The target was WD repeat-containing protein 60 from Neognathae, possibly a single domain of it: MELNSSLFPKDVRLRIPQTLTVKFLPSDPNHFIVGTNIGLVGHGTRHDLKVLPKLFRPQEGGMRSISINAIDFFPFGKSLFLVGCSDGSIRLHQMTSEYPLMQWNDSTNGQPVIALQWALTRPAVFFVLDASSNIYIWDLLENDLFPVAKQTVPSENVTTMALLGEPEKTNGLLGIVLANNSGEIDIHCVKKKWALPQPEESEKLNWILLRSC

The starting binder was a nanobody, numbered sequentially along its chain: AVQLQASGGGFVQPGGSLRLSCAASGFTDRTYGDGWFRQAPGKEREFVSAIDDNGDITYYADSVKGRFTISRDNSKNTVYLQMNSLRAEDTATYYCARRTRRSSGSRSLTSGWDVWGQGTQVTVSS

Backbone model:
């Protein structure tokens, strides 16, 4: 899968971009989002579809020397996605807007974001793994400036994080799988407060997102 | 009326320590976090440290990591900045600030602070 040169601003066309991650829109896999090693986040299509926006930019202009390490689509029916970057920044985008709904300029106090994923059972919650094996839990209903929890994983060099569970289930069972660079795998249960949805959580989140714009 | 009052500044030799306090009063509504900033003469105000409303999550500017520790005691409505291994370049007026509103746009540690304390002077000189 190759990026079209028209997806890039003119000033970044002088570098050869490398695709680091690709994620397909779950509701329509003819659309996908690519993240690059030069800070670009592009909107691609399998066909010659006319799409806008072609790029998803950070709030404060383009970034060129950072890597887009993680992209995760919202699993609850909206075309939203998170972007996690090597400078510790995180952005929340919707597919219809070039600029983010929310952006955190340093979510990890300077550590690269390695992985991120929405909680499969709670629309307002997502998990972030940094390069120092810290796991951050964000709950946008509670605080949109700080994560609500941070835990350093005892296993060194955690490189992979994935959540276990299904978005359509509301029983509150949510697992987190961690793997290190030697291939060791640990599985943990997520505490009920971050696994069980709140009443009207989707509507509360939607209101918070509208106010943030 | 909400108020933040910073105190604990003073004169100290290089390598020394000081502890700043920021006492909060009059806050009845939700708060999201607190921060410390500093401004040296002729320079722009810069971010030093931030802490969430529970005291569990902390952030530090690179220039102070490992030397400064932010903390809070919610029973006393006070946020602290423990400053160790002080250097001449730490000389500044230090301000505490609180965020009482959700952010609009970018969630930057340098902006969106809506309540500010008066400064307390820290001077590090041999």
């Amino acid at each position: 899968m190759e990026l079209n040169s028209s997806l890039f601003p003119k000033d970044v066309r002088l570098r050869i971009p490398q695709t680091l991650t690709v994620k397909f829109l779950p509701s329509d896999p003819n659309h996908f989002i690519v993240g690059t090693n030069i800070g670009l986040v592009g909107h691609g299509t399998r066909h010659d579809l006319k799409v806008l926006p072609k790029l998803f930019r950070p709030q404060e202009g383009g970034m060129r020397s950072i890597s887009i390490n993680a992209i995760d689509f919202f699993p609850f029916g909206k075309s939203l996605f998170l972007v996690g970057c090597s400078d510790g920044s995180i952005r929340l985008h919707q597919m219809t807007s070039e600029y983010p709904l929310m952006q955190w300029n340093d979510s990890t106090n300077g550590q690269p974001v390695i992985a991120l994923q929405w909680a499969l059972t709670r629309p307002a919650v997502f998990f972030v793994l940094d390069a120092s094996s810290n796991i951050y839990i964000w709950d946008l209903l509670e605080n949109d400036l700080f994560p609500v929890a941070k835990q350093t994983v005892p296993s060194e060099n955690v490189t992979t994080m994935a959540l276990l569970g299904e978005p359509e289930k509301t029983n509150g069972l949510l697992g987190i799988v961690l793997a290190n660079n030697s291939g060791e795998i640990d599985i943990h249960c997520v505490k009920k407060k971050w696994a069980l949805p709140q009443p009207e959580e989707s509507e509360k989140l939607n209101w918070i997102l509208l106010r943030s714009c | 009326a909400v108020q933040l009052q910073a105190s604990g500044g003073g004169f100290v030799q290089p390598g020394g320590s000081l502890r700043l306090s920021c006492a909060a009063s009059g806050f009845t509504d939700r708060t999201y976090g607190d921060g410390w900033f500093r401004q040296a003469p002729g320079k722009e105000r810069e971010f030093v440290s931030a802490i969430d409303d529970n005291g569990d999550i902390t952030y530090y500017a690179d220039s102070v990591k490992g030397r400064f520790t932010i903390s809070r005691d919610n029973s006393k409505n006070t946020v602290y900045l423990q400053m160790n291994s002080l250097r001449a370049e730490d000389t500044a007026t230090y301000y505490c600030a609180r965020r009482t509103r959700r952010s609009s746009g970018s969630r930057s540690l340098t902006s969106g602070w809506d309540v500010w304390g008066q400064g307390t002077q820290v001077t590090v000189s041999s």

All structures and binding effects described here were computed rather than measured.

The first step combined three binder replacements, Asp52Trp in CDR2 with Arg102His and Ser103Asn in CDR3. Put simply, the trio was predicted to make the binder stick far less tightly. Asp52 had rested against target Phe146, Ser103 had only grazed the surface, and Arg102 had made a salt bridge to target Asp144 and hydrogen bonds to the backbone of target Leu140 and Leu141. The variant could not be placed reliably, and no single replacement could be blamed.

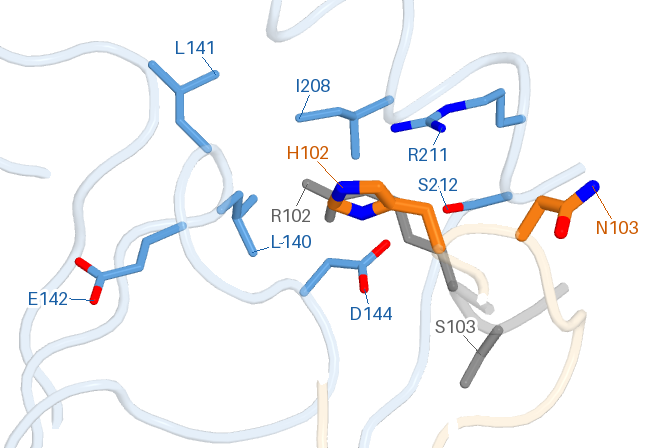
Arg102His and Ser103Asn near target Leu140, Leu141 and Asp144, with old side chains gray, new ones orange and target residues blue. In every panel, a dashed line is a polar contact in that particular model; the text counts only contacts that most of the models share.

Next came Arg102Asn alone, and the bottom line was essentially unaffected predicted binding. Asparagine lost the salt bridge but kept the hydrogen bonds and added one to the backbone of target Asp144. Binder Arg99 took over the pairing with that aspartate, which may have compensated. The replacement was not kept.

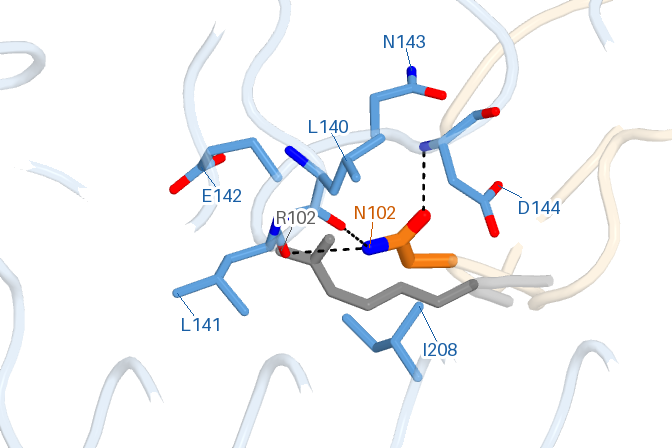
Arg102Asn near target Leu140, Leu141 and Asp144, with the old binder laid onto the new pose.

Modelled affinity after Asp53Leu, in CDR2, stood about level with that of the starting design, which remained the best so far. The aspartate had only brushed target Asn143 and the leucine found no lasting partner, so this side chain probably contributed little.

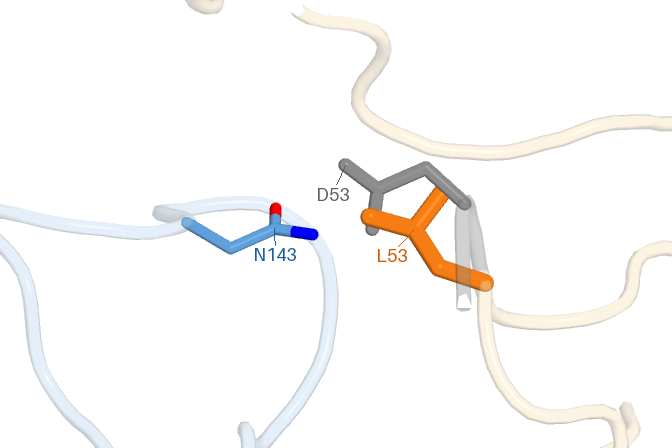
Asp53Leu beside target Asn143.

Arg102Ser, put simply, left the binder predicted to stick much as before. Serine gave up the arginine's long reach, lying against target Glu142 and making a main-chain hydrogen bond with target Asp144. The binder shifted, its Arg30 losing a hydrogen bond to target Glu142 while its Lys65 gained a salt bridge to target Asp106. The exchanges apparently cancelled, and the starting design stayed.

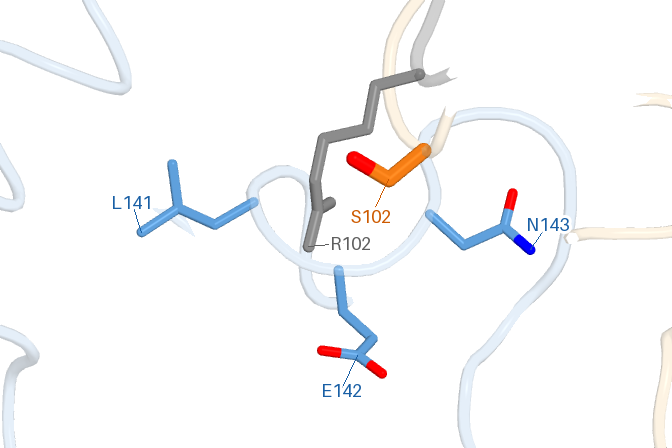
Arg102Ser near target Leu141, Glu142 and Asn143, with the old binder laid onto the new pose.

The bottom line on Asp52Asn was improved predicted binding. Asparagine still lay against target Phe146 but also hydrogen-bonded to the backbone of target Pro147, while nearby binder Asn54 reached the backbone of target Val148. An amide can donate a hydrogen bond to a carbonyl where a carboxylate cannot, which plausibly explained the gain. This became the best design so far.

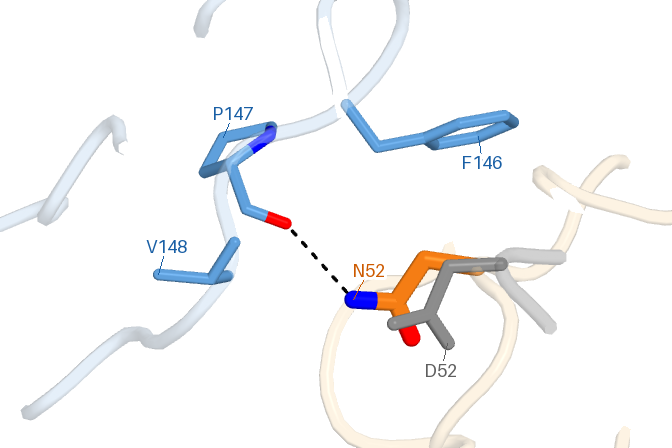
Asp52Asn with target Phe146, Pro147 and Val148.

After Gly105Glu, in CDR3, computed affinity stood far below that of the best design so far. Glycine had skimmed target Gln59 and the strand from Leu101 to Gln103. Glutamate made no stable contact, and binder Arg107 came off target Leu145. The loop may have needed glycine's small size or flexibility, though the contacts hardly explained so large a drop.

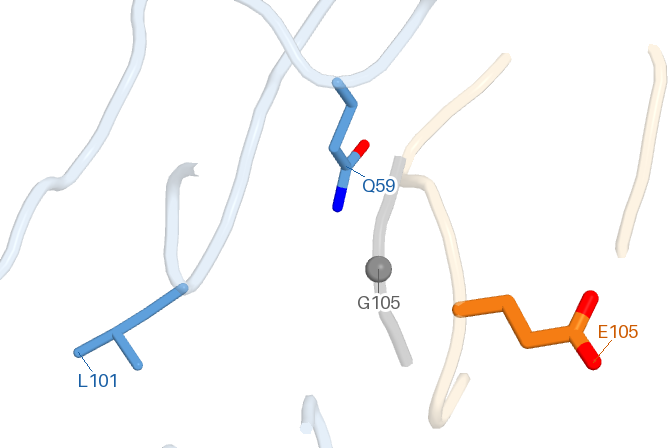
Gly105Glu near target Gln59 and Leu101.

In plain terms, Arg102Lys was expected to make the binder hold less tightly. Lysine kept the charge but lost the hydrogen bonds to target Leu140 and Leu141 and the contact with target Ile208, making only a main-chain bond with target Asp144. The binder moved, and its Asn52 let go of target Pro147. New salt bridges elsewhere apparently did not make up for this.

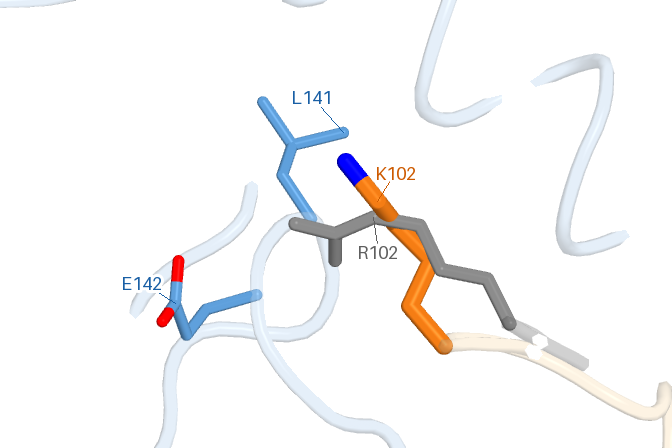
Arg102Lys near target Leu141 and Glu142, with the old binder laid onto the new pose.

For Arg99Asn, Arg102Ser and Arg107Ile together, all in CDR3, the upshot was far poorer predicted binding. Arg99 had leaned on target Leu145, while Arg107 had stretched along target Met102 to Trp104 and paired with target Asp144. No trustworthy pose emerged. Removing all three arginines from around that acidic residue may have been too much, but their separate effects were not resolved.

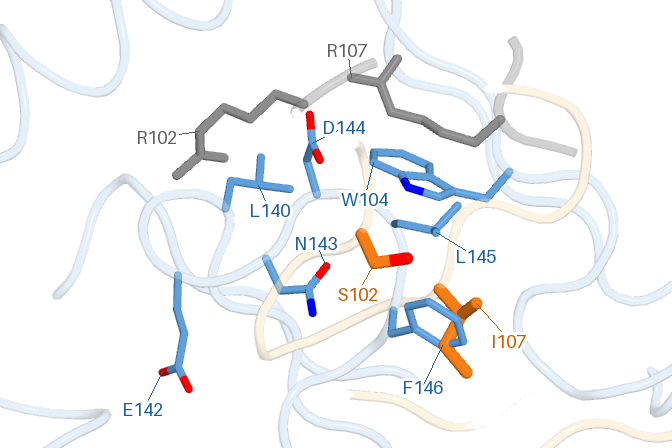
Arg107Ile and Arg102Ser near target Trp104, Asp144 and Leu145, with the variant laid onto the earlier design's pose.

Predicted affinity after Asn54Leu, in CDR2, fell below that of the best design so far. Leucine's side chain could not reproduce the hydrogen bond to the backbone of target Val148 and found nothing else to hold. Binder Asn52 also lost its bond to target Pro147, suggesting that this stretch of backbone was better met by polar groups.

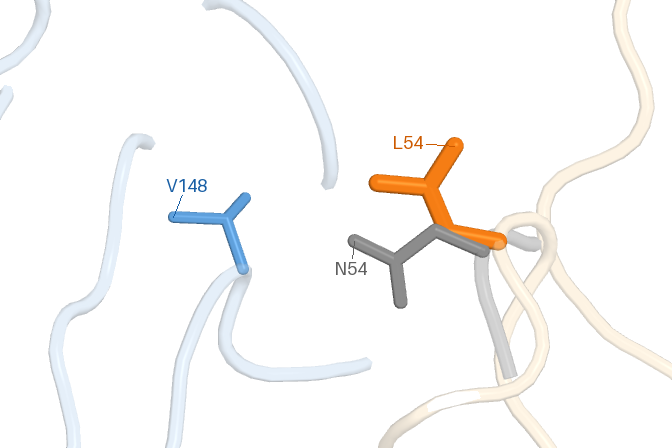
Asn54Leu beside target Val148.

The next step brought Ser103Asn, Arg107Ile and Leu109Ser into CDR3. Put simply, the binder was predicted to stick more tightly. Ile107 traded the arginine's strand contacts and salt bridge for a hydrophobic seat on target Leu145 and Phe146. Ser109 gave up the leucine's contact with that phenylalanine, and Asn103 stayed peripheral. Binder Arg99 now paired with target Asp144 and binder Ser108 hydrogen-bonded to target Asp106, although the CDR2 asparagines lost their hydrogen bonds. Retaining Arg99 and Arg102 may have made the isoleucine tolerable this time, but the credit belonged to the set, which was carried forward with Asp52Asn.

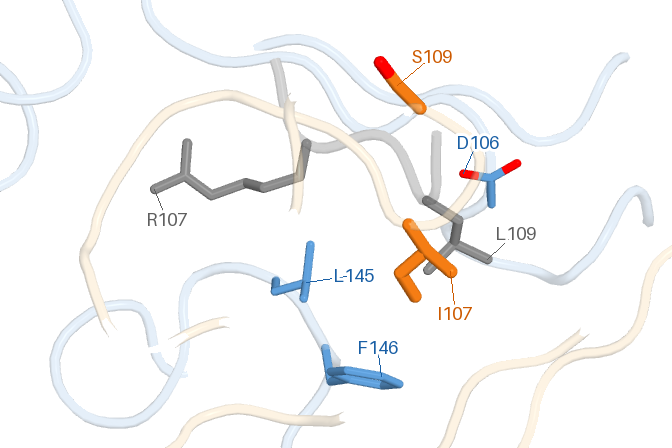
Arg107Ile and Leu109Ser near target Asp106, Leu145 and Phe146, with the old binder laid onto the new pose.

The bottom line on Ile57Trp, in CDR2, was much poorer modelled binding. Isoleucine had fitted against target Pro147, Ala149 and Lys150. Tryptophan kept the proline but otherwise turned to target Ser107, Tyr136 and Phe146. As the pose changed, binder Tyr59 lost target Ser107 and binder Ala50 lost target Phe146, so the bulky indole seemed to gain contacts at its neighbours' expense.

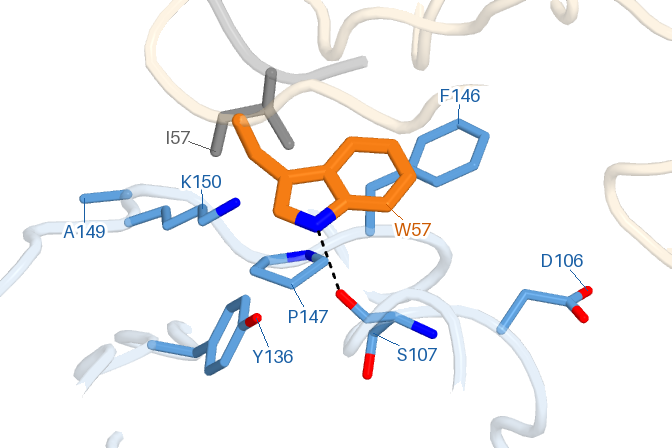
Ile57Trp among target Ser107, Tyr136, Phe146, Pro147, Ala149 and Lys150.

With Ser106Val, in CDR3, expected affinity stood far below that of the best design so far. Serine had hydrogen-bonded to the backbone of target Gln103 and Asn105 and nestled against target Trp104. Valine merely touched target Asn105, pointing to the missing hydroxyl or the added branching as the cause.

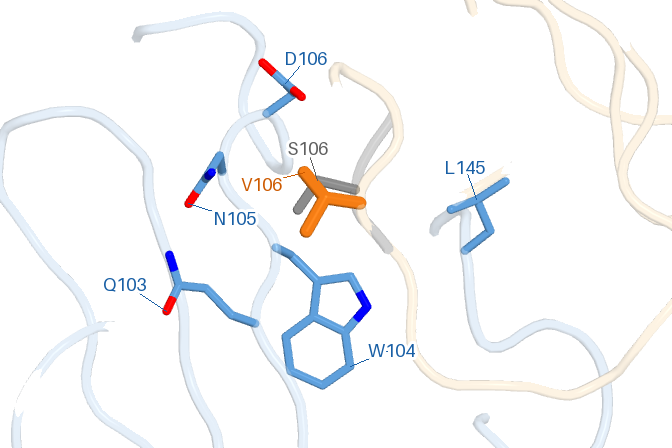
Ser106Val with target Gln103, Trp104 and Asn105.

Ser106Thr, Ile107Arg and Ser109Pro together were predicted to make the binder stick far less tightly. Threonine lost the serine's hydrogen bonds despite having a hydroxyl, the restored arginine only grazed target Ser212 and Cys213, and proline, like the serine before it, had no steady partner. The binder shifted, perhaps because CDR3 was reshaped, but the step isolated no single cause.

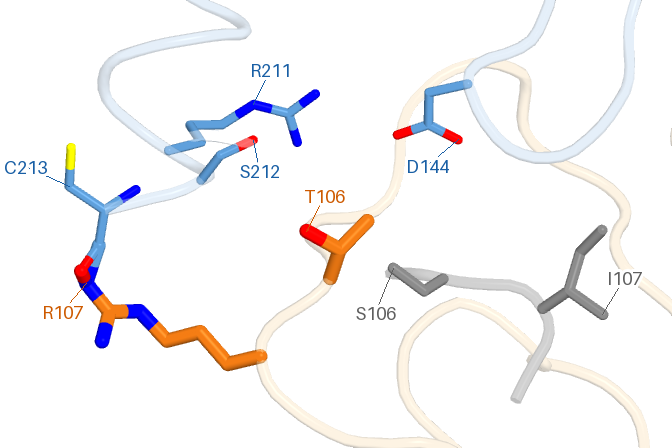
Ile107Arg and Ser106Thr near target Asp144, Ser212 and Cys213, with the old binder laid onto the new pose.

For Arg102Tyr, the bottom line was improved computed binding. Arginine had engaged target Leu140, Leu141, Asp144 and Ile208. In a shifted pose, tyrosine settled against target Met102, Trp104, Asp144, Leu145 and Ser212 and hydrogen-bonded to the backbone of target Gln103. Its ring probably suited this partly hydrophobic patch, much of which binder Arg107 had once covered. Binder Asn52 also regained its bond to target Pro147, and the replacement was kept.

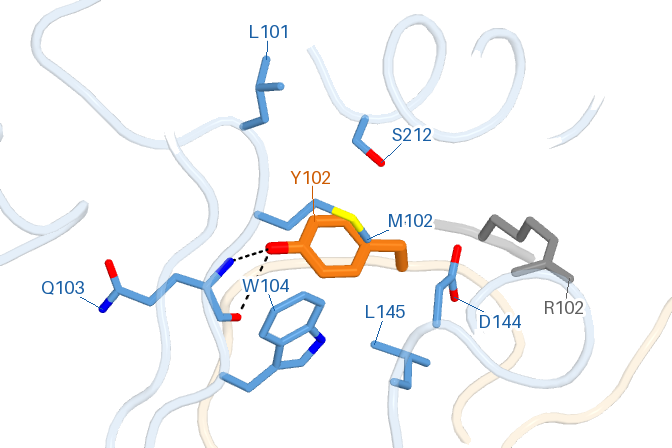
Arg102Tyr among target Met102, Gln103, Trp104, Asp144 and Leu145.

Predicted affinity after Tyr102Asp stood far below that of the best design so far. The ring's packing and hydrogen bond vanished, the new carboxylate sat close to target Asp144, and the binder moved again. Small neutral residues had been tolerated here in the starting design, so charge repulsion probably added to the cost of losing the ring.

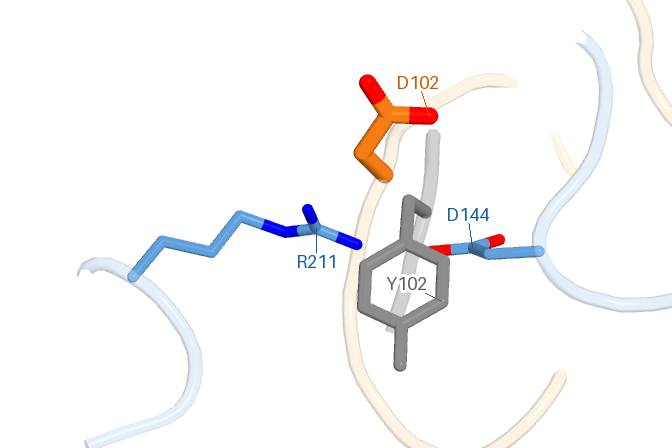
Tyr102Asp near target Asp144 and Arg211, with the old binder laid onto the new pose.

The best design overall carried Asp52Asn, Arg102Tyr, Ser103Asn, Arg107Ile and Leu109Ser, and was predicted to bind far better than the start, with a confidently modelled interface: AVQLQASGGGFVQPGGSLRLSCAASGFTDRTYGDGWFRQAPGKEREFVSAINDNGDITYYADSVKGRFTISRDNSKNTVYLQMNSLRAEDTATYYCARRTRYNSGSISSTSGWDVWGQGTQVTVSS

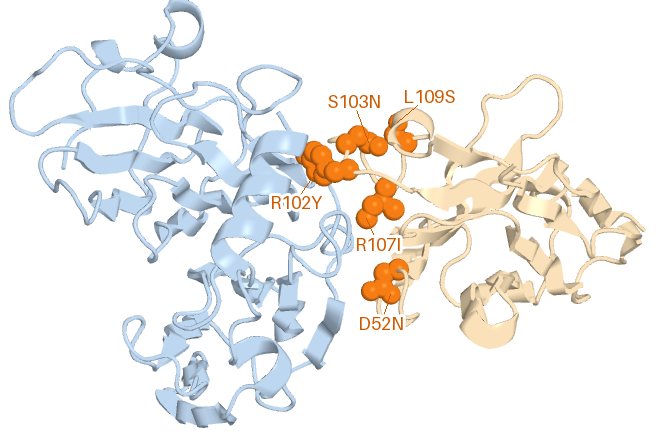
The final complex, with the target pale blue, the binder pale orange and side chains that differ from the start as orange spheres.

The predictions favored a binder that gripped the target from Leu141 to Lys150 and covered the neighbouring stretch from Met102 to Asn109. In CDR3, that meant an aromatic ring with a hydrogen-bonding tip at 102, supported by Arg99 on target Leu145 and Phe146, hydrophobic Ile107 on that same phenylalanine, and polar Ser108 at target Asp106. In CDR2, they favored neutral amides at 52 and 54 facing the target backbone, a moderately sized aliphatic residue at 57, and Tyr59 against target Ser107 and Phe146. Binder Arg30 and Tyr32 in CDR1 held the target loop around Glu142 and Asn143, though neither was varied.

The predictions disfavored acidic residues at binder positions 102 and 105, lysine at 102, leucine at 54, tryptophan at 57, and removing Arg99, Arg102 and Arg107 all at once. They also preferred serine to valine at 106, although that comparison preceded the change of pose with Tyr102, after which Ser106 was no longer a main contact.